# Substitutions in a nanobody against a RelE/StbE toxin

The starting design is a nanobody (VHH) that lies across a helix and a neighbouring strand of its target, a RelE/StbE family mRNA interferase toxin from a type II toxin-antitoxin system of Lactobacillaceae. All structures and binding effects here come from prediction, and none from experiment.

Target sequence, possibly a single domain: MKVFKTKQFDKNFQKYVRSDGDKEKFIQALLILTDGRKLPKNEYHDHQLLHQRNGVRDFHLASDLVVVYYRIIEDRIEFLDVGPHSKVFKKFRKF

Starting nanobody: QVQLVESGGGLVQAGGSLRLACIASGRTFSRLGMAWFRQAPGKEREFVAAINWNGGSTYYGESVKGRFTISRDNAKNTVYLQMNRLKPEDTAVYFCAAGAANGENVSDEEGYFFWGQGTQVTVSS

Computed backbone of the complex, before any changes:
């Protein structure tokens, strides 16, 4: 499985994913997703974005720290953005 | 304490050898793919070698194939780069990186999410 990330993700990952706990939670999510498994809902609240039809999903590292990604099963995962809800969902607004 | 720290760099004469180490801190690094990249002054960062999480697969850039060996010791949370028959062209800052590189796009920086600060290797002629 190929793993990609956008320049926007790289920038915001450095800016917002700063605590050791958030980094370890992201590593755990990365390993689960690249192994083809579903994220535990109790830990990550993983879900498809409302009104999105292109397979874009998000999960939470903390109460106000969200990762947006998409996955093509058995092909690739691409991390699109990370940051506070308001900042991330402004970009992906479909509500 | 989620970080990568390189060591073992230095000055060596052409034809010599060096062994770099990258010590990972953090509970889940033993499950990540690891790689070495290098950057010479004025050049873009170049892929050197990668190893999957359990050491079962290794990958090398063409310029180092047959001379460099990547390995890992997950009990010590450490990745090594054995560099033999060093050339002046190998002079660079060597960076350790961690990510989910599982056999595809392992040479691409996009697959690596955590980076060390680098260690200088200088090969004199």
């Amino acid at each position: 499985m190929k793993v990609f990330k956008t320049k926007q993700f790289d920038k915001n990952f450095q800016k917002y994913v700063r605590s050791d706990g958030d980094k370890e939670k992201f590593i755990q999510a990365l390993l689960i997703l690249t192994d083809g498994r579903k994220l535990p809902k109790n830990e990550y609240h993983d879900h498809q974005l409302l009104h999105q039809r292109n397979g874009v999903r998000d999960f939470h590292l903390a109460s106000d720290l969200v990762v947006v990604y998409y996955r093509i099963i058995e092909d690739r995962i691409e991390f699109l953005d990370v940051g506070p809800h308001s900042k991330v969902f402004k970009k992906f607004r479909k509500f | 304490q989620v970080q990568l720290v390189e060591s073992g760099g230095g000055l060596v004469q052409a034809g010599g050898s060096l062994r770099l180490a990258c010590i990972a801190s953090g509970r889940t690094f033993s499950r990540l793919g690891m790689a070495w990249f290098r950057q010479a002054p004025g050049k873009e960062r170049e892929f050197v070698a990668a190893i999957n999480w359990n050491g079962g697969s290794t990958y090398y850039g063409e310029s180092v194939k047959g001379r460099f060996t990547i390995s890992r010791d997950n009990a010590k949370n450490t990745v090594y780069l054995q560099m033999n028959r060093l050339k002046p062209e190998d002079t660079a800052v060597y960076f350790c990186a961690a990510g989910a590189a599982n056999g595809e796009n392992v040479s691409d920086e996009e697959g690596y999410f955590f980076w060390g600060q680098g260690t200088q290797v200088t090969v004199s002629s």

Numbering is sequential along each chain, with no antibody scheme. The nanobody's Q1 and V2 hydrogen bond through their backbones to target D20, while T28, R31 and L32 of CDR1 cover target I27 and L31 on the helix. In CDR3, E104, N105 and E110 follow the target strand from K2 to F4. Binder F113 sits among target V3, K5, F9, F26, L30 and F79, and binder F114 meets target F13, K23 and I27.

Each round alters the nanobody and is compared with the parent, the best design so far.

## Round 1: E109R, E110A, G111H and F114G

These four CDR3 substitutions are predicted to weaken binding greatly, and the parent stays. The variant cannot be placed reliably on the target. In the parent, E109 and G111 only graze the target strand, but E110 rests on target F4 and F114 covers target F13, K23 and I27. Removing that ring is a plausible cause, though it is not isolated here.

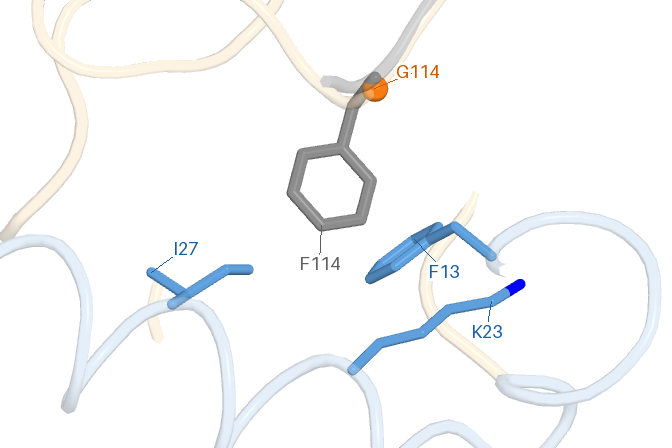
F114G beside target F13, K23 and I27, with the old side chain gray, the new one orange and target residues blue. Only one of the repeated predictions is pictured each time, with dashes for its possible hydrogen bonds; the text counts only contacts that most of the models share.

## Round 2: N102S and E110R

This CDR3 pair outperforms the parent in silico and is carried forward. N102 has no lasting contact, whereas serine brushes target M1. Arginine at 110 lies against target F4, as glutamate did. Its positive charge may suit the aromatic ring better, but the contacts change little and neither substitution can take the credit alone.

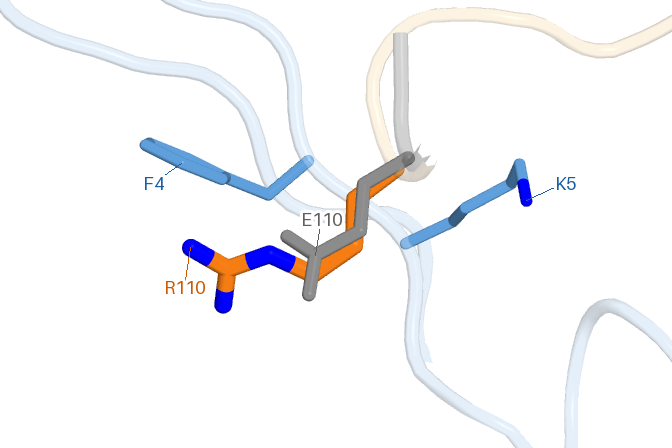
E110R with target F4 and K5.

## Round 3: G111V

Predicted binding is reduced by G111V, which is dropped. Glycine at this CDR3 position skims target V3, while valine leans on target F4. Binder N105 also loses its contact with target K2 and its hydrogen bond to the V3 backbone. The branched side chain may shift the loop along the strand.

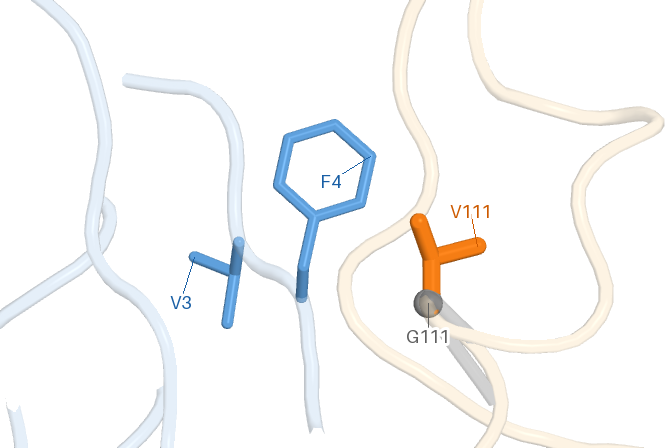
G111V with target V3 and F4.

## Round 4: F113W

F113W is strongly disfavored by the calculation, so phenylalanine stays. The parent's ring fits a largely hydrophobic pocket formed by target V3, K5, F9, F26, L30 and F79. With tryptophan, no dependable binding arrangement emerges, perhaps because the larger indole cannot fit.

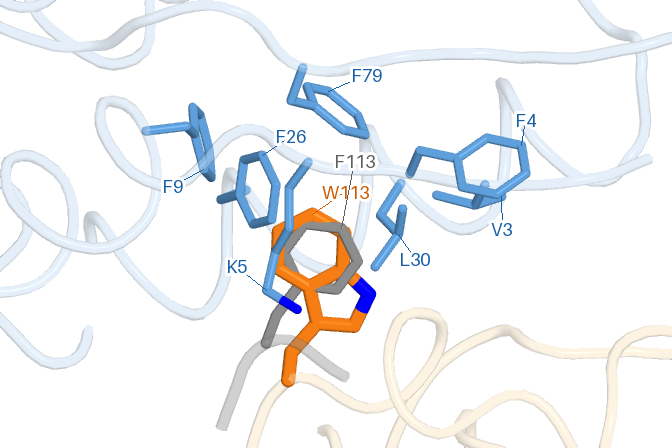
F113W among target V3, F4, K5, F9, F26, L30 and F79.

## Round 5: F29L

F29L in CDR1 is predicted to strengthen binding, and the variant becomes the parent. Phenylalanine makes no consistent contact, but leucine settles against target I27, and binder T28 gains a backbone hydrogen bond to target E24. The smaller, more flexible side chain seems to let CDR1 sit more snugly on the helix.

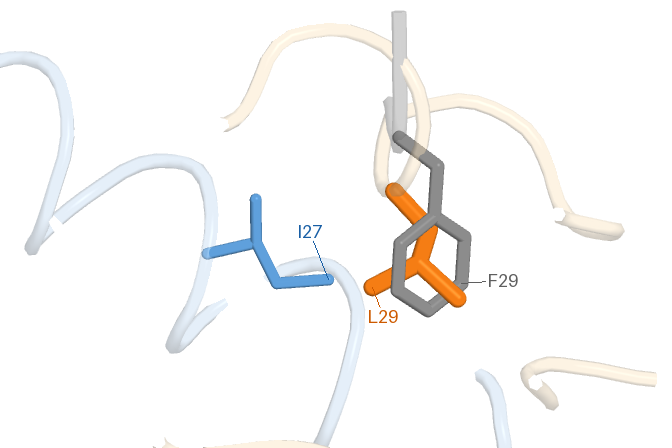
F29L with target I27.

## Round 6: G111A

G111A is predicted to be neutral and is not kept. Alanine touches target V3 as lightly as glycine does, and binder Y112 loses a backbone hydrogen bond to target K5 at no evident cost. This position appears to tolerate a methyl group more readily than valine's branch.

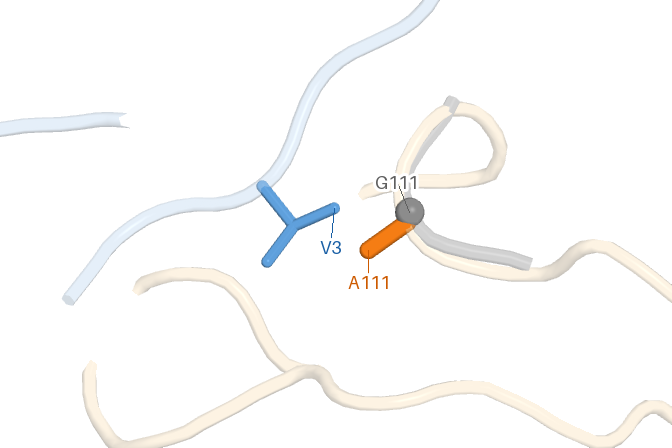
G111A with target V3.

## Round 7: R27I

With R27I, predicted binding is sharply reduced, and the parent stands. This CDR1 arginine lies along target E24 and hydrogen bonds to it through its backbone. Isoleucine contacts target I27 instead. Binder V2 loses its packing against target D20 and E24, and binder T28 loses a hydrogen bond to E24. A long, basic side chain probably helps hold this region over the acidic patch.

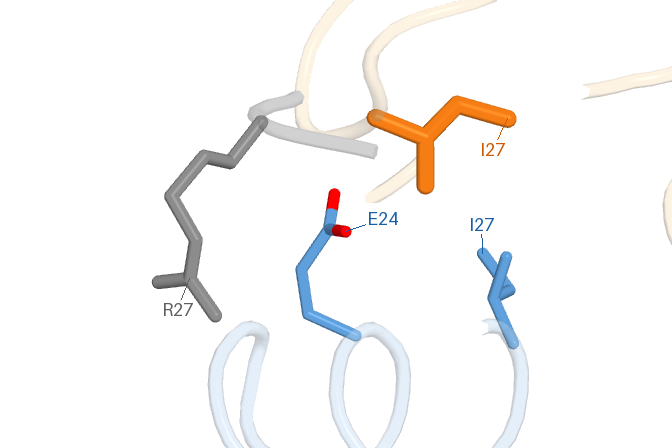
R27I with target E24 and I27, the old binder superposed on the new pose.

## Round 8: G26R, L32I, S102K and G111P

The combination underperforms in silico and is set aside. In CDR1, R26 forms salt bridges with target D20 and E24, where glycine only grazed E24, and I32 keeps leucine's contacts with target I27 and L31. In CDR3, K102 gives up serine's hydrogen bond to the target M1 backbone for a faint touch on target T34. P111 presses more closely on target V3, and binder R110 gains a backbone hydrogen bond to target K5.

Binder R27 and T28, however, both lose their backbone hydrogen bonds to target E24. The new salt bridges may come at the expense of CDR1's fit, although no single substitution can be blamed.

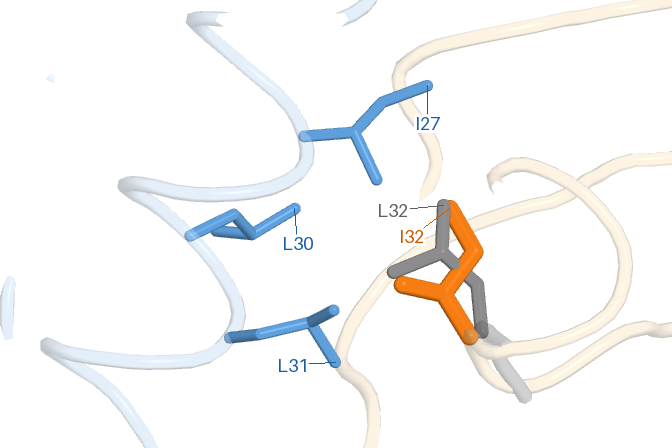
L32I with target I27, L30 and L31.

## Round 9: A101G and E104P

Together these CDR3 substitutions are predicted to be highly deleterious, and neither is retained. In the parent, A101 has no persistent contact and E104 lies against target K2. The variant finds no well-defined position on the target. Glycine loosens a backbone and proline restricts it, so either could disturb the loop's shape.

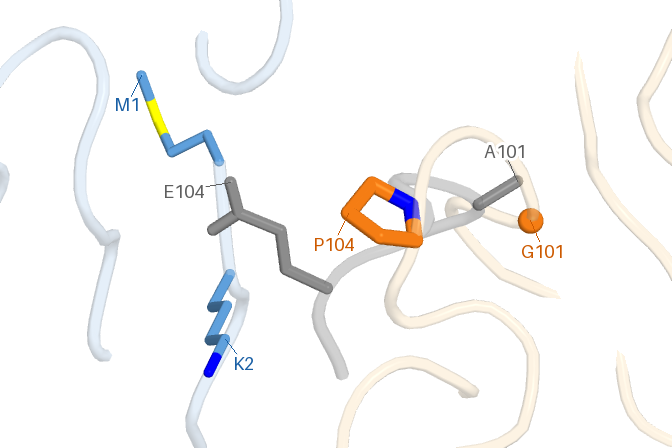
E104P and A101G near target M1 and K2.

## Round 10: F113M

F113M falls far below the parent in silico and is discarded. Methionine still reaches target K5, F26 and F79, but not V3, F9 or L30, and binder Y112 loses its backbone hydrogen bond to target K5. Taken with the tryptophan result, this suggests that the pocket selects for phenylalanine's size and shape as well as its hydrophobicity.

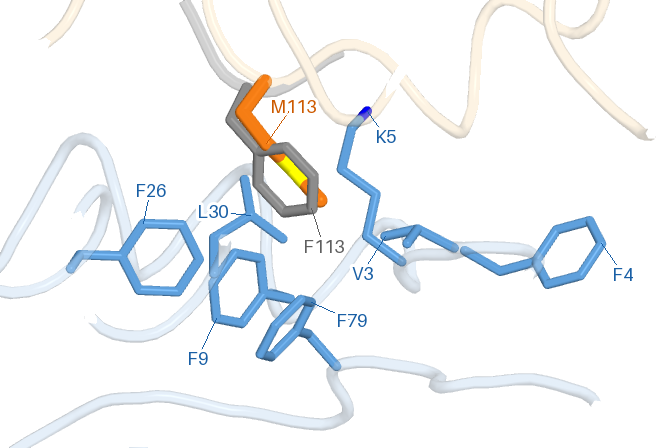
F113M among target V3, F4, K5, F9, F26, L30 and F79.

## Round 11: F114K

A large loss of predicted binding follows F114K, leaving the parent in place. The ring normally covers target F13, K23 and I27, and without it the modelled placement becomes uncertain. Lysine would bring a positive charge onto a mostly nonpolar surface beside target K23, a likely mismatch.

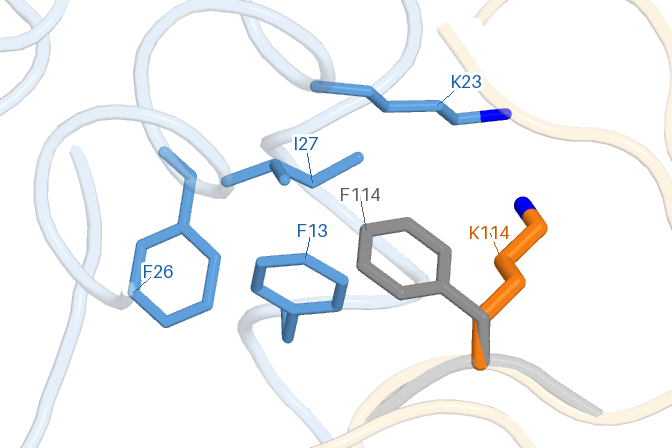
F114K with target F13, K23, F26 and I27, the variant superposed on the earlier design's pose.

## Round 12: L32Y, E109D, G111A and F113L

The calculation heavily disfavors this set, which is not carried forward. No reliable complex is predicted. G111A was neutral alone, and E109 only skims target K5. Suspicion therefore falls on F113L, which removes the ring from the pocket, and on L32Y, which adds bulk over target I27 and L31, but their effects cannot be separated.

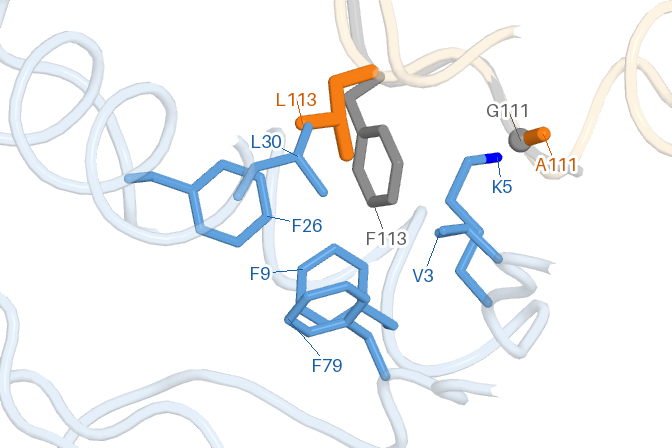
F113L and G111A with target V3, K5, F9, F26, L30 and F79, the variant superposed on the earlier design's pose.

## Round 13: L32K

L32K is predicted to weaken binding severely, so leucine remains. In the parent it rests on target I27 and L31, whereas the lysine variant has no trustworthy pose. Those aliphatic residues offer nothing to pair with a charge, which probably explains the loss.

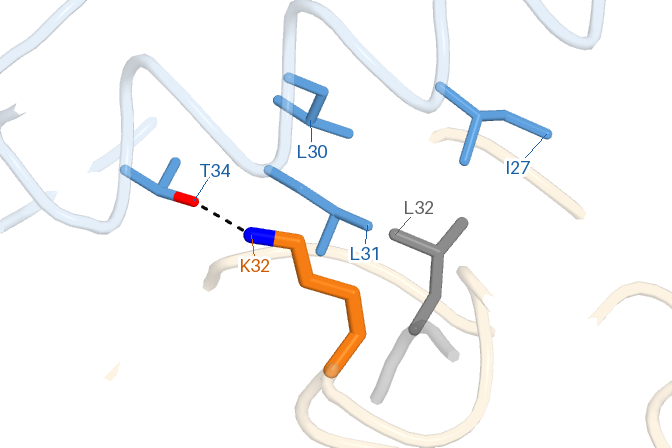
L32K with target I27, L30, L31 and T34.

## Round 14: T28G, W53K, E104G and Y112L

Predicted binding is improved, and all four substitutions enter the parent. In CDR2, W53 has no stable contact, but lysine hydrogen bonds to target T34 and the L31 backbone and forms a salt bridge with target D35. G28 gives up threonine's hydrogen bonds to target E24 and only brushes target I27 and L31. G104 retains just a trace of the contact with target K2, while L112 preserves the backbone hydrogen bond to target K5.

Binder L32 also gains target L30, and binder E109 adds a backbone hydrogen bond to target K5. The polar contacts of K53 are an attractive explanation, but the gain belongs to the group.

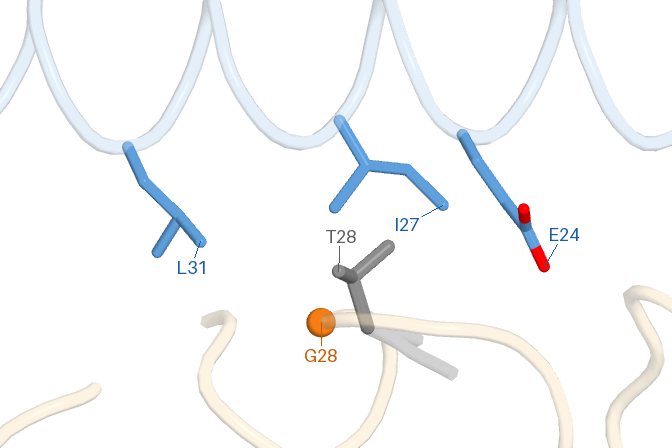
T28G with target E24, I27 and L31.

## Round 15: G104Q

G104Q leaves predicted binding essentially unchanged, and glycine is kept. Glutamine restores the packing against target K2 that glycine largely lacks, which suggests that this contact contributes little.

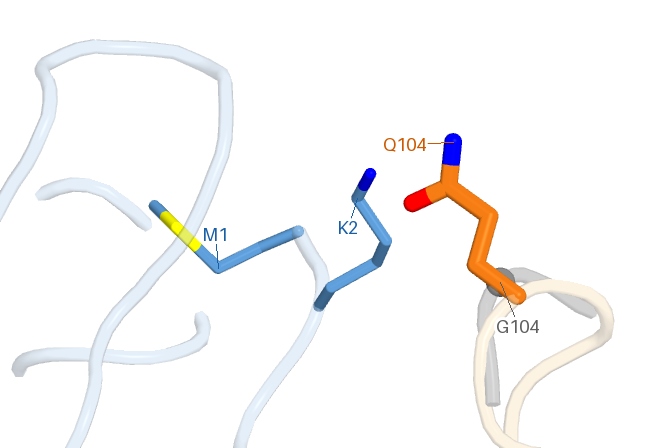
G104Q with target M1 and K2.

## Round 16: G99D, S102M, L112Y and F114Y

This CDR3 variant underperforms by a wide margin in silico, and the parent is retained. D99 loses glycine's light touch on target L30, while M102 grazes target M1 as serine does. Y112 lacks leucine's backbone hydrogen bond to target K5. Y114 keeps target F13, K23 and I27 and hydrogen bonds to the K23 backbone, but no longer reaches target F26.

Binder A100 gains target L30, and binder R110 gains a backbone hydrogen bond to target K5. Against that, binder K53 loses its hydrogen bonds to target L31 and T34, and binder N105 loses its bond to target V3. The disruption is widespread and cannot be traced to one substitution.

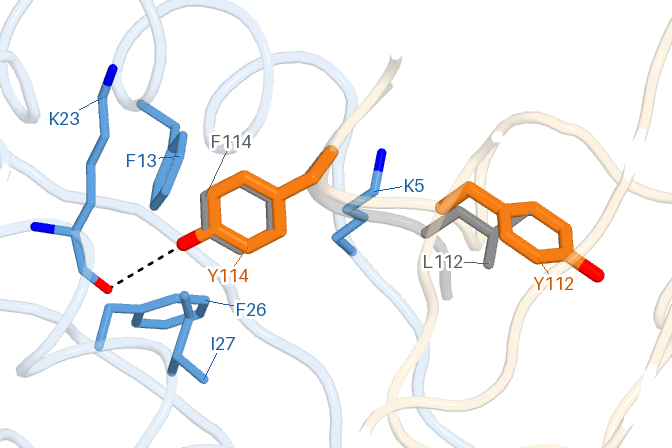
F114Y and L112Y with target K5, F13, K23, F26 and I27.

## What the predictions favor

The best design comes from round 14 and carries T28G, F29L, W53K, N102S, E104G, E110R and Y112L. It far outperforms the starting design in silico, and its interface is predicted with confidence.

Final nanobody: QVQLVESGGGLVQAGGSLRLACIASGRGLSRLGMAWFRQAPGKEREFVAAINKNGGSTYYGESVKGRFTISRDNAKNTVYLQMNRLKPEDTAVYFCAAGAASGGNVSDERGLFFWGQGTQVTVSS

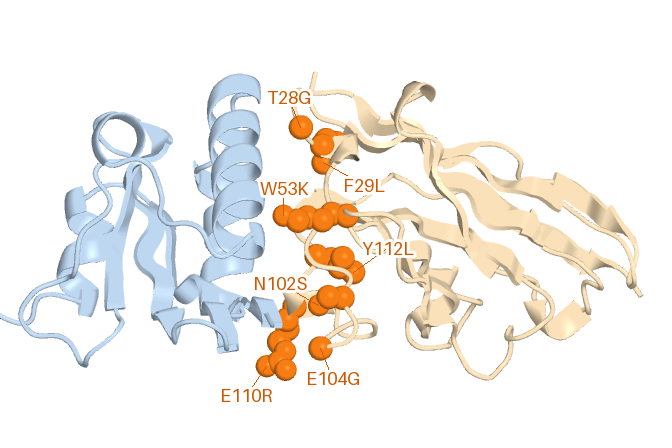
The final complex, with the target pale blue, the binder pale orange and side chains that differ from the start as orange spheres.

The predictions favor a hydrophobic centre built on two binder phenylalanines: F113 in the pocket lined by target V3, F9, F26, L30 and F79, and F114 over target F13, K23, F26 and I27. Leucines at binder positions 29 and 32 extend this cover across target I27, L30 and L31.

Basic side chains suit the acidic sites on either side, with binder R27 beside V2 at target E24, and binder K53 at target D35, though K53 was tested only in combination. Along the target strand, the favored design hydrogen bonds to V3 through N105 and to K5 through the backbones of E109, R110 and L112, with glycine or alanine acceptable at 111.

The calculations argue against replacing F113, putting lysine at 32 or 114, exchanging R27 for isoleucine or crowding 111 with valine. They also counsel caution with new contacts that displace the hydrogen bonds already holding the loops against the target.